The target was an anti-sigma factor antagonist from Thermoleophilia: MRRLRRRRGSLGSVTILEFETREQADRACVALRGELDLSTAEKVERELHRIEKTGTKLVVLDLSALTFLDSTGLRLIVGADQRARRSDRRLAVVRGPATIQRVFTITKLDERLEMVDSAGQV

The starting design was a 69-residue minibinder: MKEFLKKLAEDIAFLLKQYMEYYIEDLEEGKGTKEELKKLYIRRAKDEVEFLTELAIEKYIEKERRKNQ

The predicted pose of the binder on its target:
């Protein structure tokens, strides 16, 4: 029924980053798998901008399958949160593995972002 | 290498700007005195730059040098 959005990938192929977007009513969930960094952030940012233009009130960014996050990925996430706040919309971030969460804990951005344990909690 | 360093600098600057907006928000909400909040956000900015710089060195710079043995 609903088309899964998948960027640059095929069955059996290894890629640095994959994402899937699931859109329902007034929410969209973008689930990331792999590395969110300098080389991969642009395509995720384009997807987030596309979703934001649909008027969706809640975006869930799921980091649970993420394996690496650098300054570029962090900027993407913080920028998405900034845009949501300015537009009276909501960004929720599903926590990643401990190594990913350390990025947010060290920078204290976990105190500013809405972080949850699963997409179902929102 | 030059493109990577430019991007790192831009990312850090963006995040520092966001910290300044957080400082303003906290000040307006009365979460501390001007001096307390200034000290807090200066410390956070220092921690961010140190961490992100270390990460970039380990992931990008050392990886590049290893390939050029």
């Amino acid at each position: 029924m609903r088309r899964l959005r998948r960027r640059r990938g095929s069955l059996g192929s290894v890629t640095i980053l994959e994402f899937e977007t699931r859109e329902q009513a007034d929410r969209a969930c973008v689930a990331l798998r792999g590395e969110l960094d300098l080389s991969t952030a642009e395509k995720v940012e384009r997807e987030l901008h596309r979703i934001e233009k649909t008027g969706t009130k809640l975006v869930v960014l799921d980091l649970s399958a993420l394996t690496f996050l650098d300054s570029t990925g962090l900027r993407l996430i913080v920028g998405a949160d900034q845009r949501a706040r300015r537009s009276d919309r909501r960004l929720a971030v599903v926590r990643g593995p401990a190594t990913i969460q350390r990025v947010f804990t060290i920078t204290k951005l976990d105190e500013r972002l809405e972080m949850v344990d699963s997409a179902g909690q929102v | 290498m030059k493109e990577f360093l430019k991007k790192l600098a831009e990312d850090i600057a963006f995040l520092l700007k966001q910290y300044m907006e957080y400082y303003i928000e906290d000040l307006e909400e009365g979460k501390g005195t001007k001096e307390e909040l200034k000290k807090l956000y200066i410390r956070r900015a220092k921690d961010e730059v140190e961490f992100l710089t270390e990460l970039a060195i380990e992931k990008y710079i050392e990886k590049e040098r290893r390939k050029n043995q």

The site on the target centred on a hydrophobic helical surface formed by L74, V78, V103, I106 and L109. On one side lay loops carrying L38, F68 and the acidic E35, D37 and D70, next to helical S71, T72 and R75. On the other lay Q82, T107, K108, E111 and R112.

The binder covered this site with two helices. Its first placed F14 and L15 on the hydrophobic surface, with D11 reaching target R75 and both Y22 and D26 reaching target R112. Its second supplied F51, L52, L55 and K59, among others.

Every structure and binding outcome here is a computed prediction, not a measurement. Each mutant was made from the template, the best design up to that point, and compared with it.

## Mutant 1: Y19→K

The Y19→K mutant was predicted to bind far more strongly than the starting design. On the first helix, both tyrosine and lysine hydrogen-bonded to the backbone of target T107. Nearby, binder Q18 gained packing against target Q82, while a few other first-helix contacts lapsed. A slim, flexible donor may suit this spot better than a rigid ring, though the contacts hardly explain so large a gain. This mutant became the template.

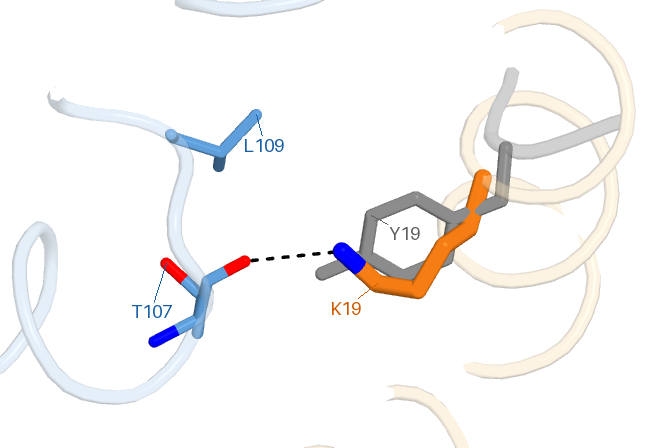
Y19→K beside target T107 and L109, with the old side chain in gray, the new one in orange and target residues in blue. Each close-up shows one of several predicted models, with close polar atoms joined by dashes; the text follows the consensus of the predictions, so the two can differ.

## Mutant 2: Y22→D

With Y22→D, predicted recognition of the target was far poorer. The tyrosine had rested against target L109 and R112, and with aspartate the binder could no longer be placed reliably. An acid might seem a natural partner for arginine, but it probably could not replace the ring's broad packing surface. The swap was dropped.

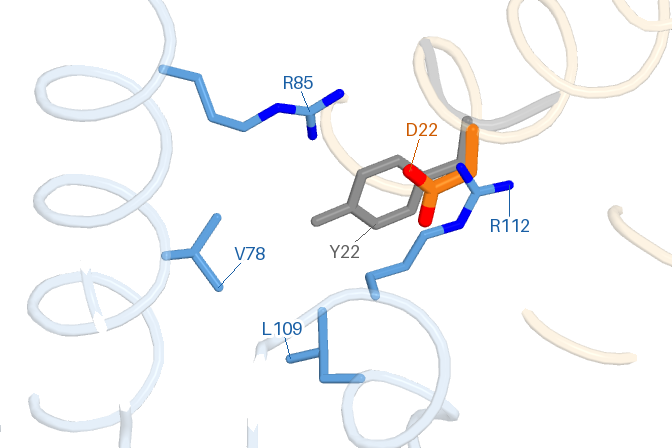
Y22→D laid onto the template's pose, with target V78, R85, L109 and R112.

## Mutant 3: L55→N

L55→N was flagged for a large predicted loss of affinity. The second-helix leucine had packed against target F68 and D70, whereas asparagine only grazed that loop. A smaller, polar side chain probably covered the phenylalanine poorly, and the template kept L55.

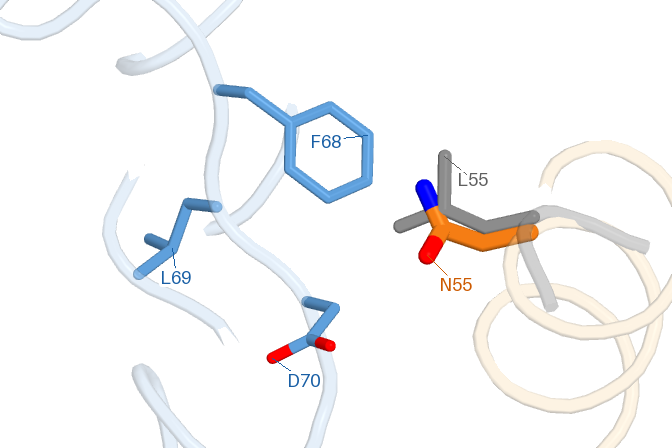
L55→N beside target F68, L69 and D70.

## Mutant 4: M20→K

M20→K registered as essentially no change in computed binding. Neither side chain at this first-helix position touched the target consistently, which probably explains the tolerance. Elsewhere, binder L52 gained contact with target L74, and binder K59 lost a salt bridge to target D37. The template kept M20.

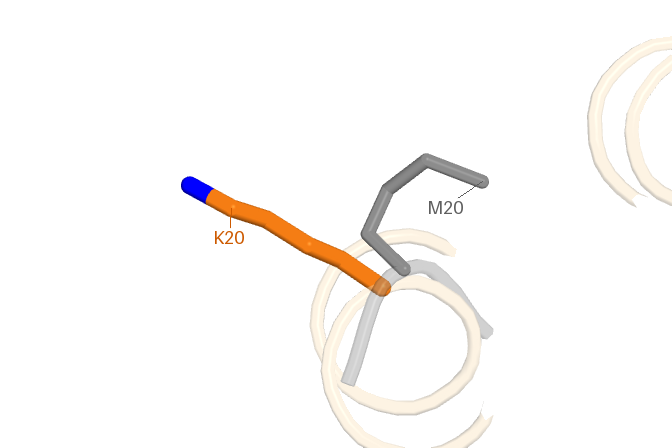
M20→K, with no target residue near enough to be drawn.

## Mutant 5: E48→L and L55→N

Under E48→L and L55→N, predicted affinity moved downward. On the second helix, L48 lay against target T107 as the glutamate had, while N55 kept target D70 but lost the packing on F68. The drop was milder than with L55→N alone, hinting that L48 offset some of the cost. Neither swap was kept.

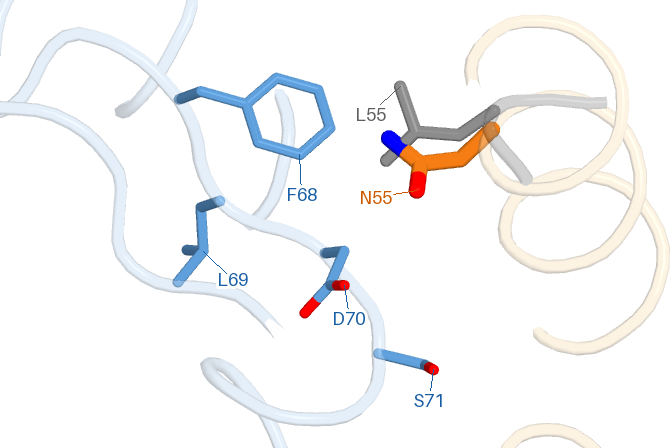
The L55→N swap of this pair, with target F68, L69, D70 and S71.

## Mutant 6: Y22→D and D47→E

Set against the template, the mutant with Y22→D and D47→E was predicted to bind far more weakly. Binder Y22 had covered target L109 and R112, while D47 on the second helix had only brushed target I106. No dependable pose remained. Y22→D had done as much alone, so the longer acid at 47 evidently offered no rescue.

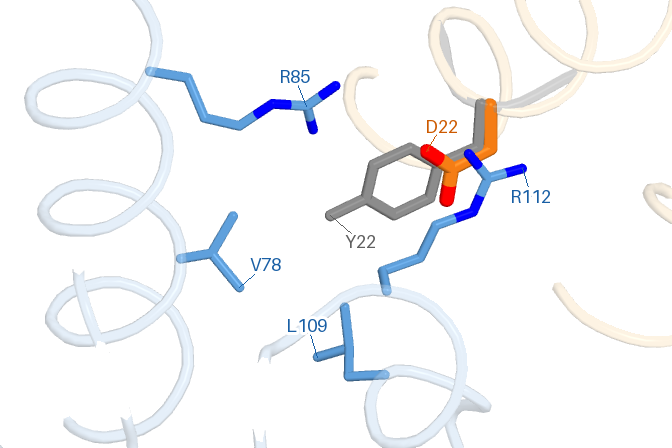
Y22→D from this pair, laid onto the template's pose near target V78, R85, L109 and R112.

## Mutant 7: L40→E and L55→N

The mutant with L40→E and L55→N seemed, as modelled, to bind less strongly than the template. Position 40 on the second helix had no lasting target contact either way, and N55 merely skimmed target F68, L69 and D70. This loss too was milder than with L55→N alone, for no clear reason in the contacts, which cautions against reading much into the softening in mutant 5.

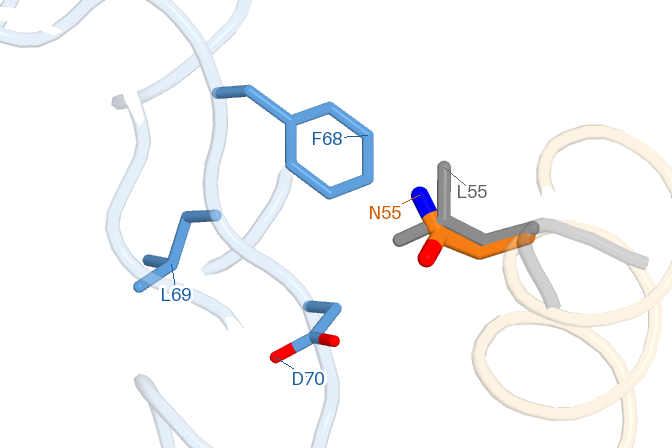
The L55→N swap of this pair, with target F68, L69 and D70.

## Mutant 8: E48→Q

With E48→Q, computed recognition was about equal to the template's. Glutamine sat against target T107 just as the similarly shaped glutamate had, suggesting that the negative charge mattered little. The template still carried only Y19→K.

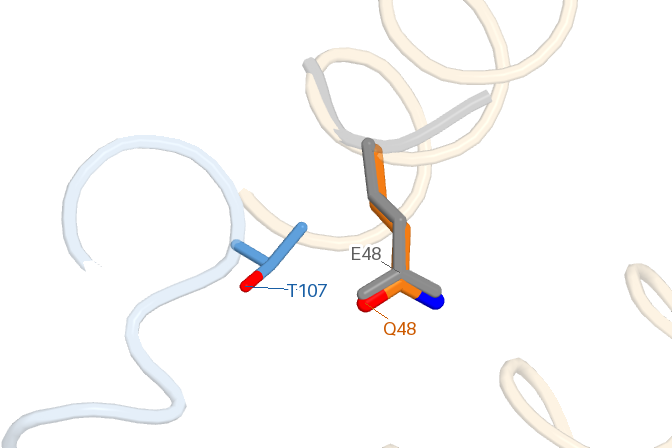
E48→Q beside target T107.

## Mutant 9: D26→W and K59→Y

D26→W with K59→Y brought a large predicted loss of affinity. Binder D26 had formed a salt bridge with target R112, and binder K59 had paired with target E35 and D37 while leaning on F68. With aromatics at both positions, no reliable pose emerged. Removing charge pairs from both ends of the interface is a plausible cause, but the swaps cannot be judged separately.

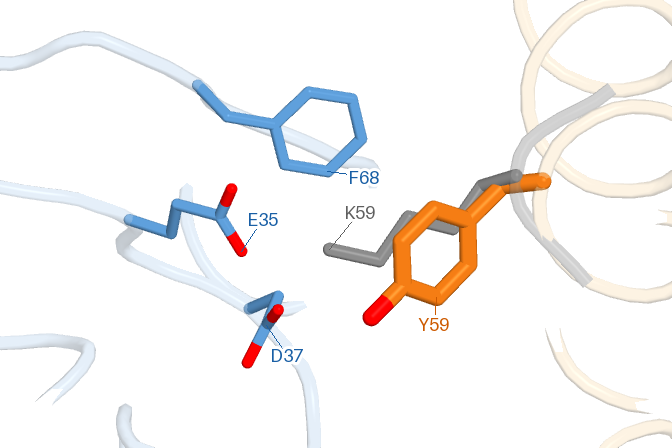
K59→Y laid onto the template's pose, with target E35, D37 and F68.

## Mutant 10: L15→H and K59→M

L15→H with K59→M was a steep regression in modelled binding. The binder's placement became uncertain, leaving only the old contacts to reason from. Histidine put a polar ring where leucine had met target L74 and V78, and methionine removed the charge that had paired with target E35 and D37. Either or both could have been responsible.

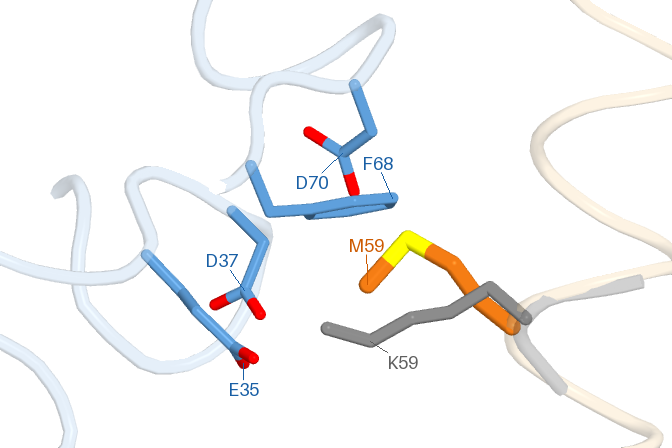
K59→M laid onto the template's pose, with target E35, D37, F68 and D70.

## Mutant 11: L15→V and F51→Q

Under L15→V and F51→Q, expected affinity fell sharply. Binder L15 had covered target L74 and V78, and binder F51 had covered target V103 and I106. The mutant had no trustworthy pose. Shortening one side chain and making the other polar probably thinned the hydrophobic centre from both helices, though neither swap was tested alone.

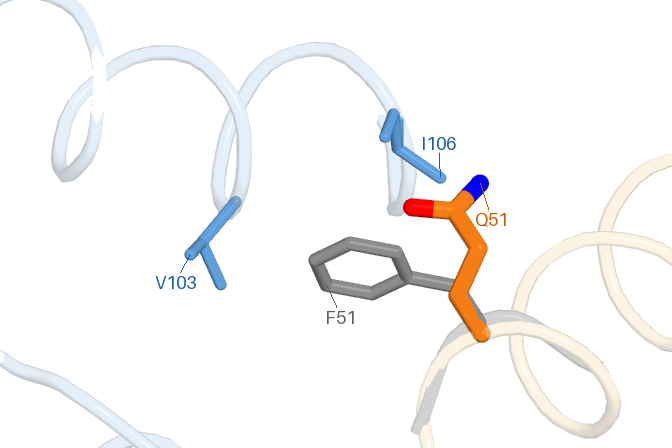
F51→Q laid onto the template's pose, with target V103 and I106.

## Mutant 12: L52→F

Compared with the template, L52→F was predicted to bind more weakly. The second-helix leucine had touched target S71, and phenylalanine also reached target D70, L74, V103 and T107. However, binder L15 lost its contact with target V78. The larger ring may have crowded the interface, so that touching more residues did not mean fitting better. L52 stayed.

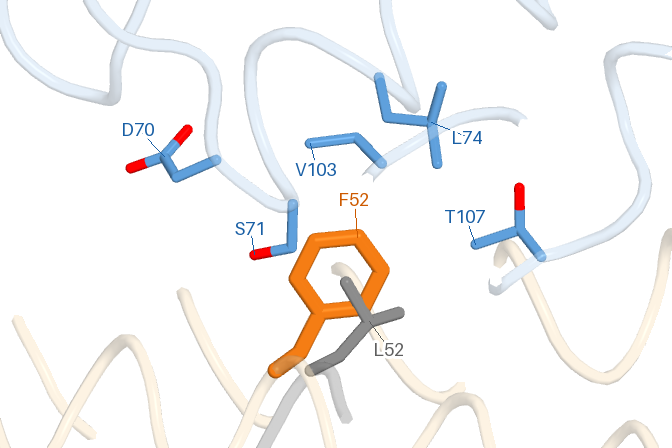
L52→F among target D70, S71, L74, V103 and T107.

## Mutant 13: K7→S and Y22→L

In the prediction, the mutant with K7→S and Y22→L appeared to bind far less strongly. On the first helix, K7 had lain against target L38, close to the like charge of target R75, and Y22 against target L109 and R112. No credible pose survived, despite any relief of repulsion. Serine may have been too short, or leucine a poor substitute for a flat ring.

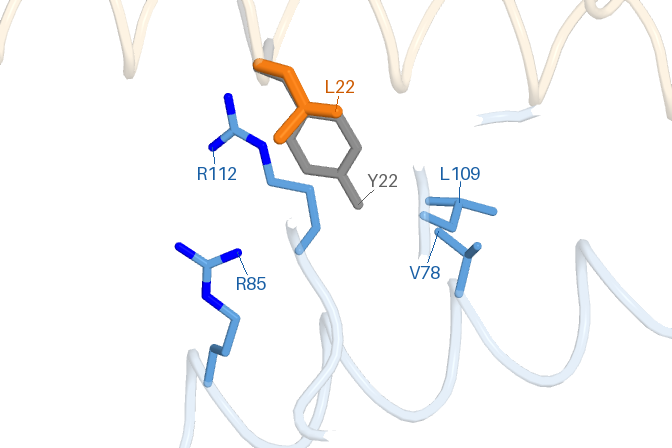
Y22→L laid onto the template's pose, with target V78, R85, L109 and R112.

## Mutant 14: E48→L and A56→G

With E48→L and A56→G, predicted recognition improved over the template. L48 kept the contact with target T107, and position 56, also on the second helix, had no steady target contact before or after. Elsewhere, binder D11, F14 and L52 gained packing against target R75, G79 and L74, respectively.

Leucine may suit the threonine's methyl group, and glycine may have let the helices settle differently, but neither swap was tried alone. Both joined Y19→K in the new template.

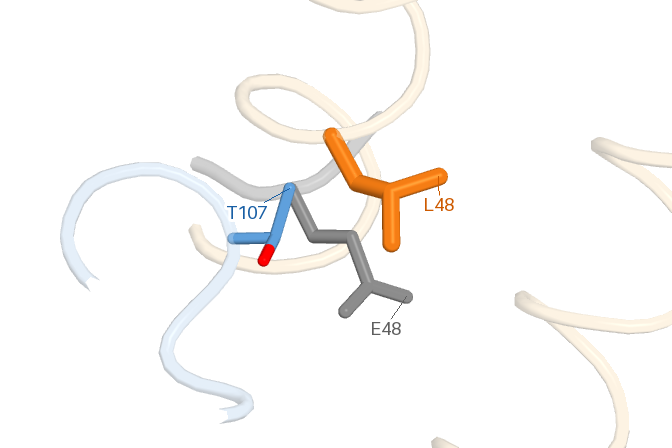
The E48→L swap of this pair, beside target T107.

## Mutant 15: D26→E

D26→E was flagged for a predicted loss of affinity. The first-helix aspartate had formed a salt bridge with target R112, which glutamate scarcely touched. Binder Y41 also lost its hydrogen bond to that arginine, and binder Y22 came away from target L109. Since the charge was unchanged, the extra length probably upset the geometry of this cluster. D26 was retained.

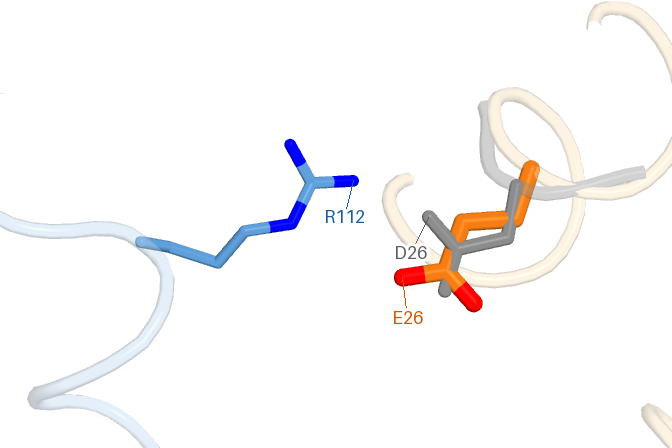
D26→E beside target R112.

## Mutant 16: L8→Y

L8→Y was a regression in computed binding. The first-helix leucine had only grazed target S71, whereas tyrosine packed against target D70 and hydrogen-bonded to it. Meanwhile, binder D11 lost its hydrogen bonds to target S71 and the backbone of target T72. Those bonds may have been worth more than the contacts gained here and elsewhere. The swap was dropped.

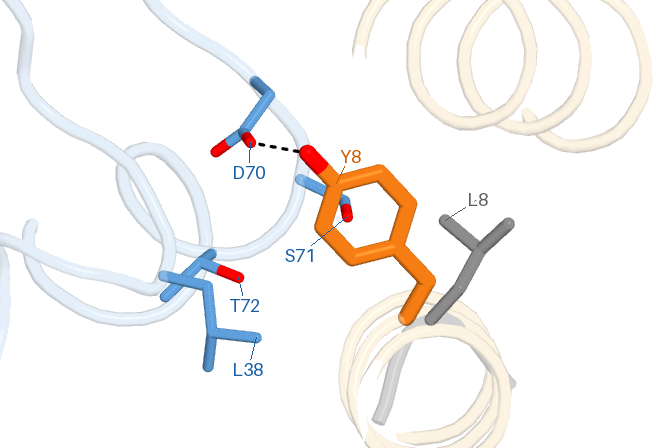
L8→Y near target L38, D70, S71 and T72.

## Mutant 17: Y22→F

Under Y22→F, predicted affinity hardly moved. Phenylalanine kept the packing and backbone hydrogen bond with target R112, though not the contact with target L109. Taken with the aspartate and leucine mutants, this suggests that the ring mattered and its hydroxyl was dispensable. The template kept Y22.

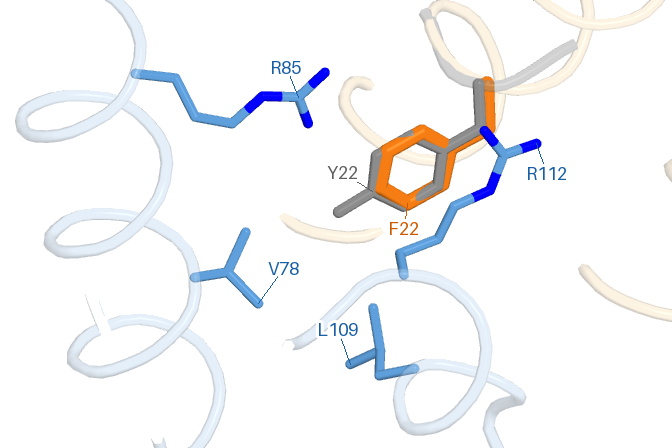
Y22→F near target V78, R85, L109 and R112.

## Mutant 18: K7→R and Q18→Y

Against the template, the mutant with K7→R and Q18→Y was expected to bind more weakly. Like the lysine, binder R7 touched target L38 and sat near target R75. Further along the first helix, Y18 traded a hydrogen bond with target Q82 for one with target D81 and also reached target L109. Binder D11 lost the same hydrogen bonds as in mutant 16, and binder F14 left target G79. Added bulk may have shifted the helix, though neither swap can be singled out. Both were dropped.

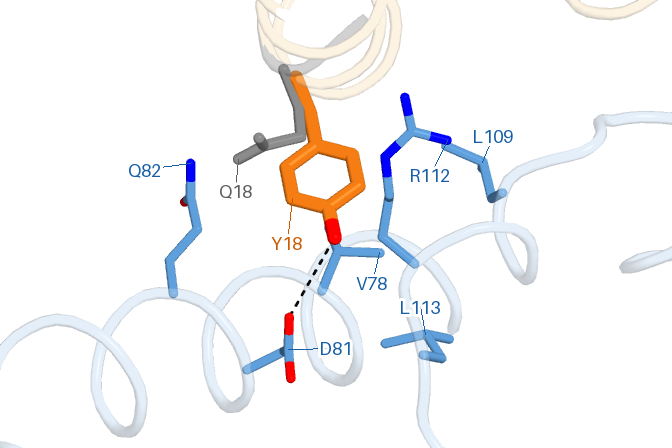
Q18→Y among target V78, D81, Q82, L109, R112 and L113.

## The final design and what the target wants

The best design was mutant 14, carrying Y19→K, E48→L and A56→G: MKEFLKKLAEDIAFLLKQKMEYYIEDLEEGKGTKEELKKLYIRRAKDLVEFLTELGIEKYIEKERRKNQ

It was predicted to bind far better than the starting design, with a confidently modelled interface.

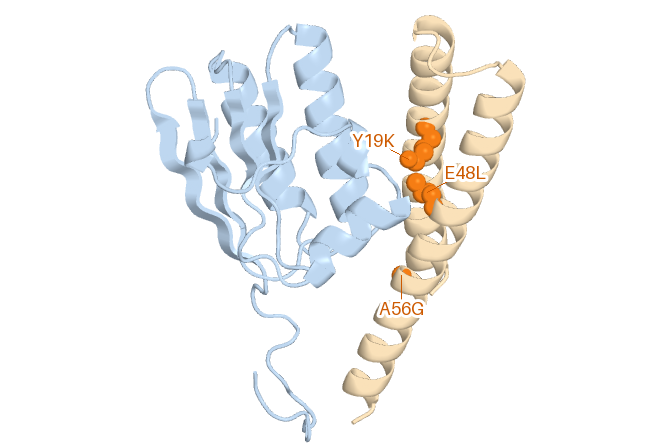
The final complex, with the target in pale blue, the binder in pale orange and the side chains that differ from the start as orange spheres.

The predictions favor a hydrophobic centre of well-fitted side chains: binder F14 and L15 over target V78, F51 on target V103 and I106, leucine rather than phenylalanine at 52, and L55 against target F68. Near target T107, they favor lysine over tyrosine at binder position 19, and leucine at 48 when accompanied by glycine at 56.

Around that centre, they favor precisely placed partners. Target R112 is best served by an aromatic ring at binder position 22 and a short acid at 26. The better designs also kept binder D11 bonded to target S71, T72 and R75, Q18 to target Q82, and K59 to target E35, although D11 was never swapped and the other two changed only in pairs.

The predictions argue against small polar residues at binder positions 22 and 55, against removing the salt bridges at both ends, and against bulky additions that gain new contacts at the cost of established ones.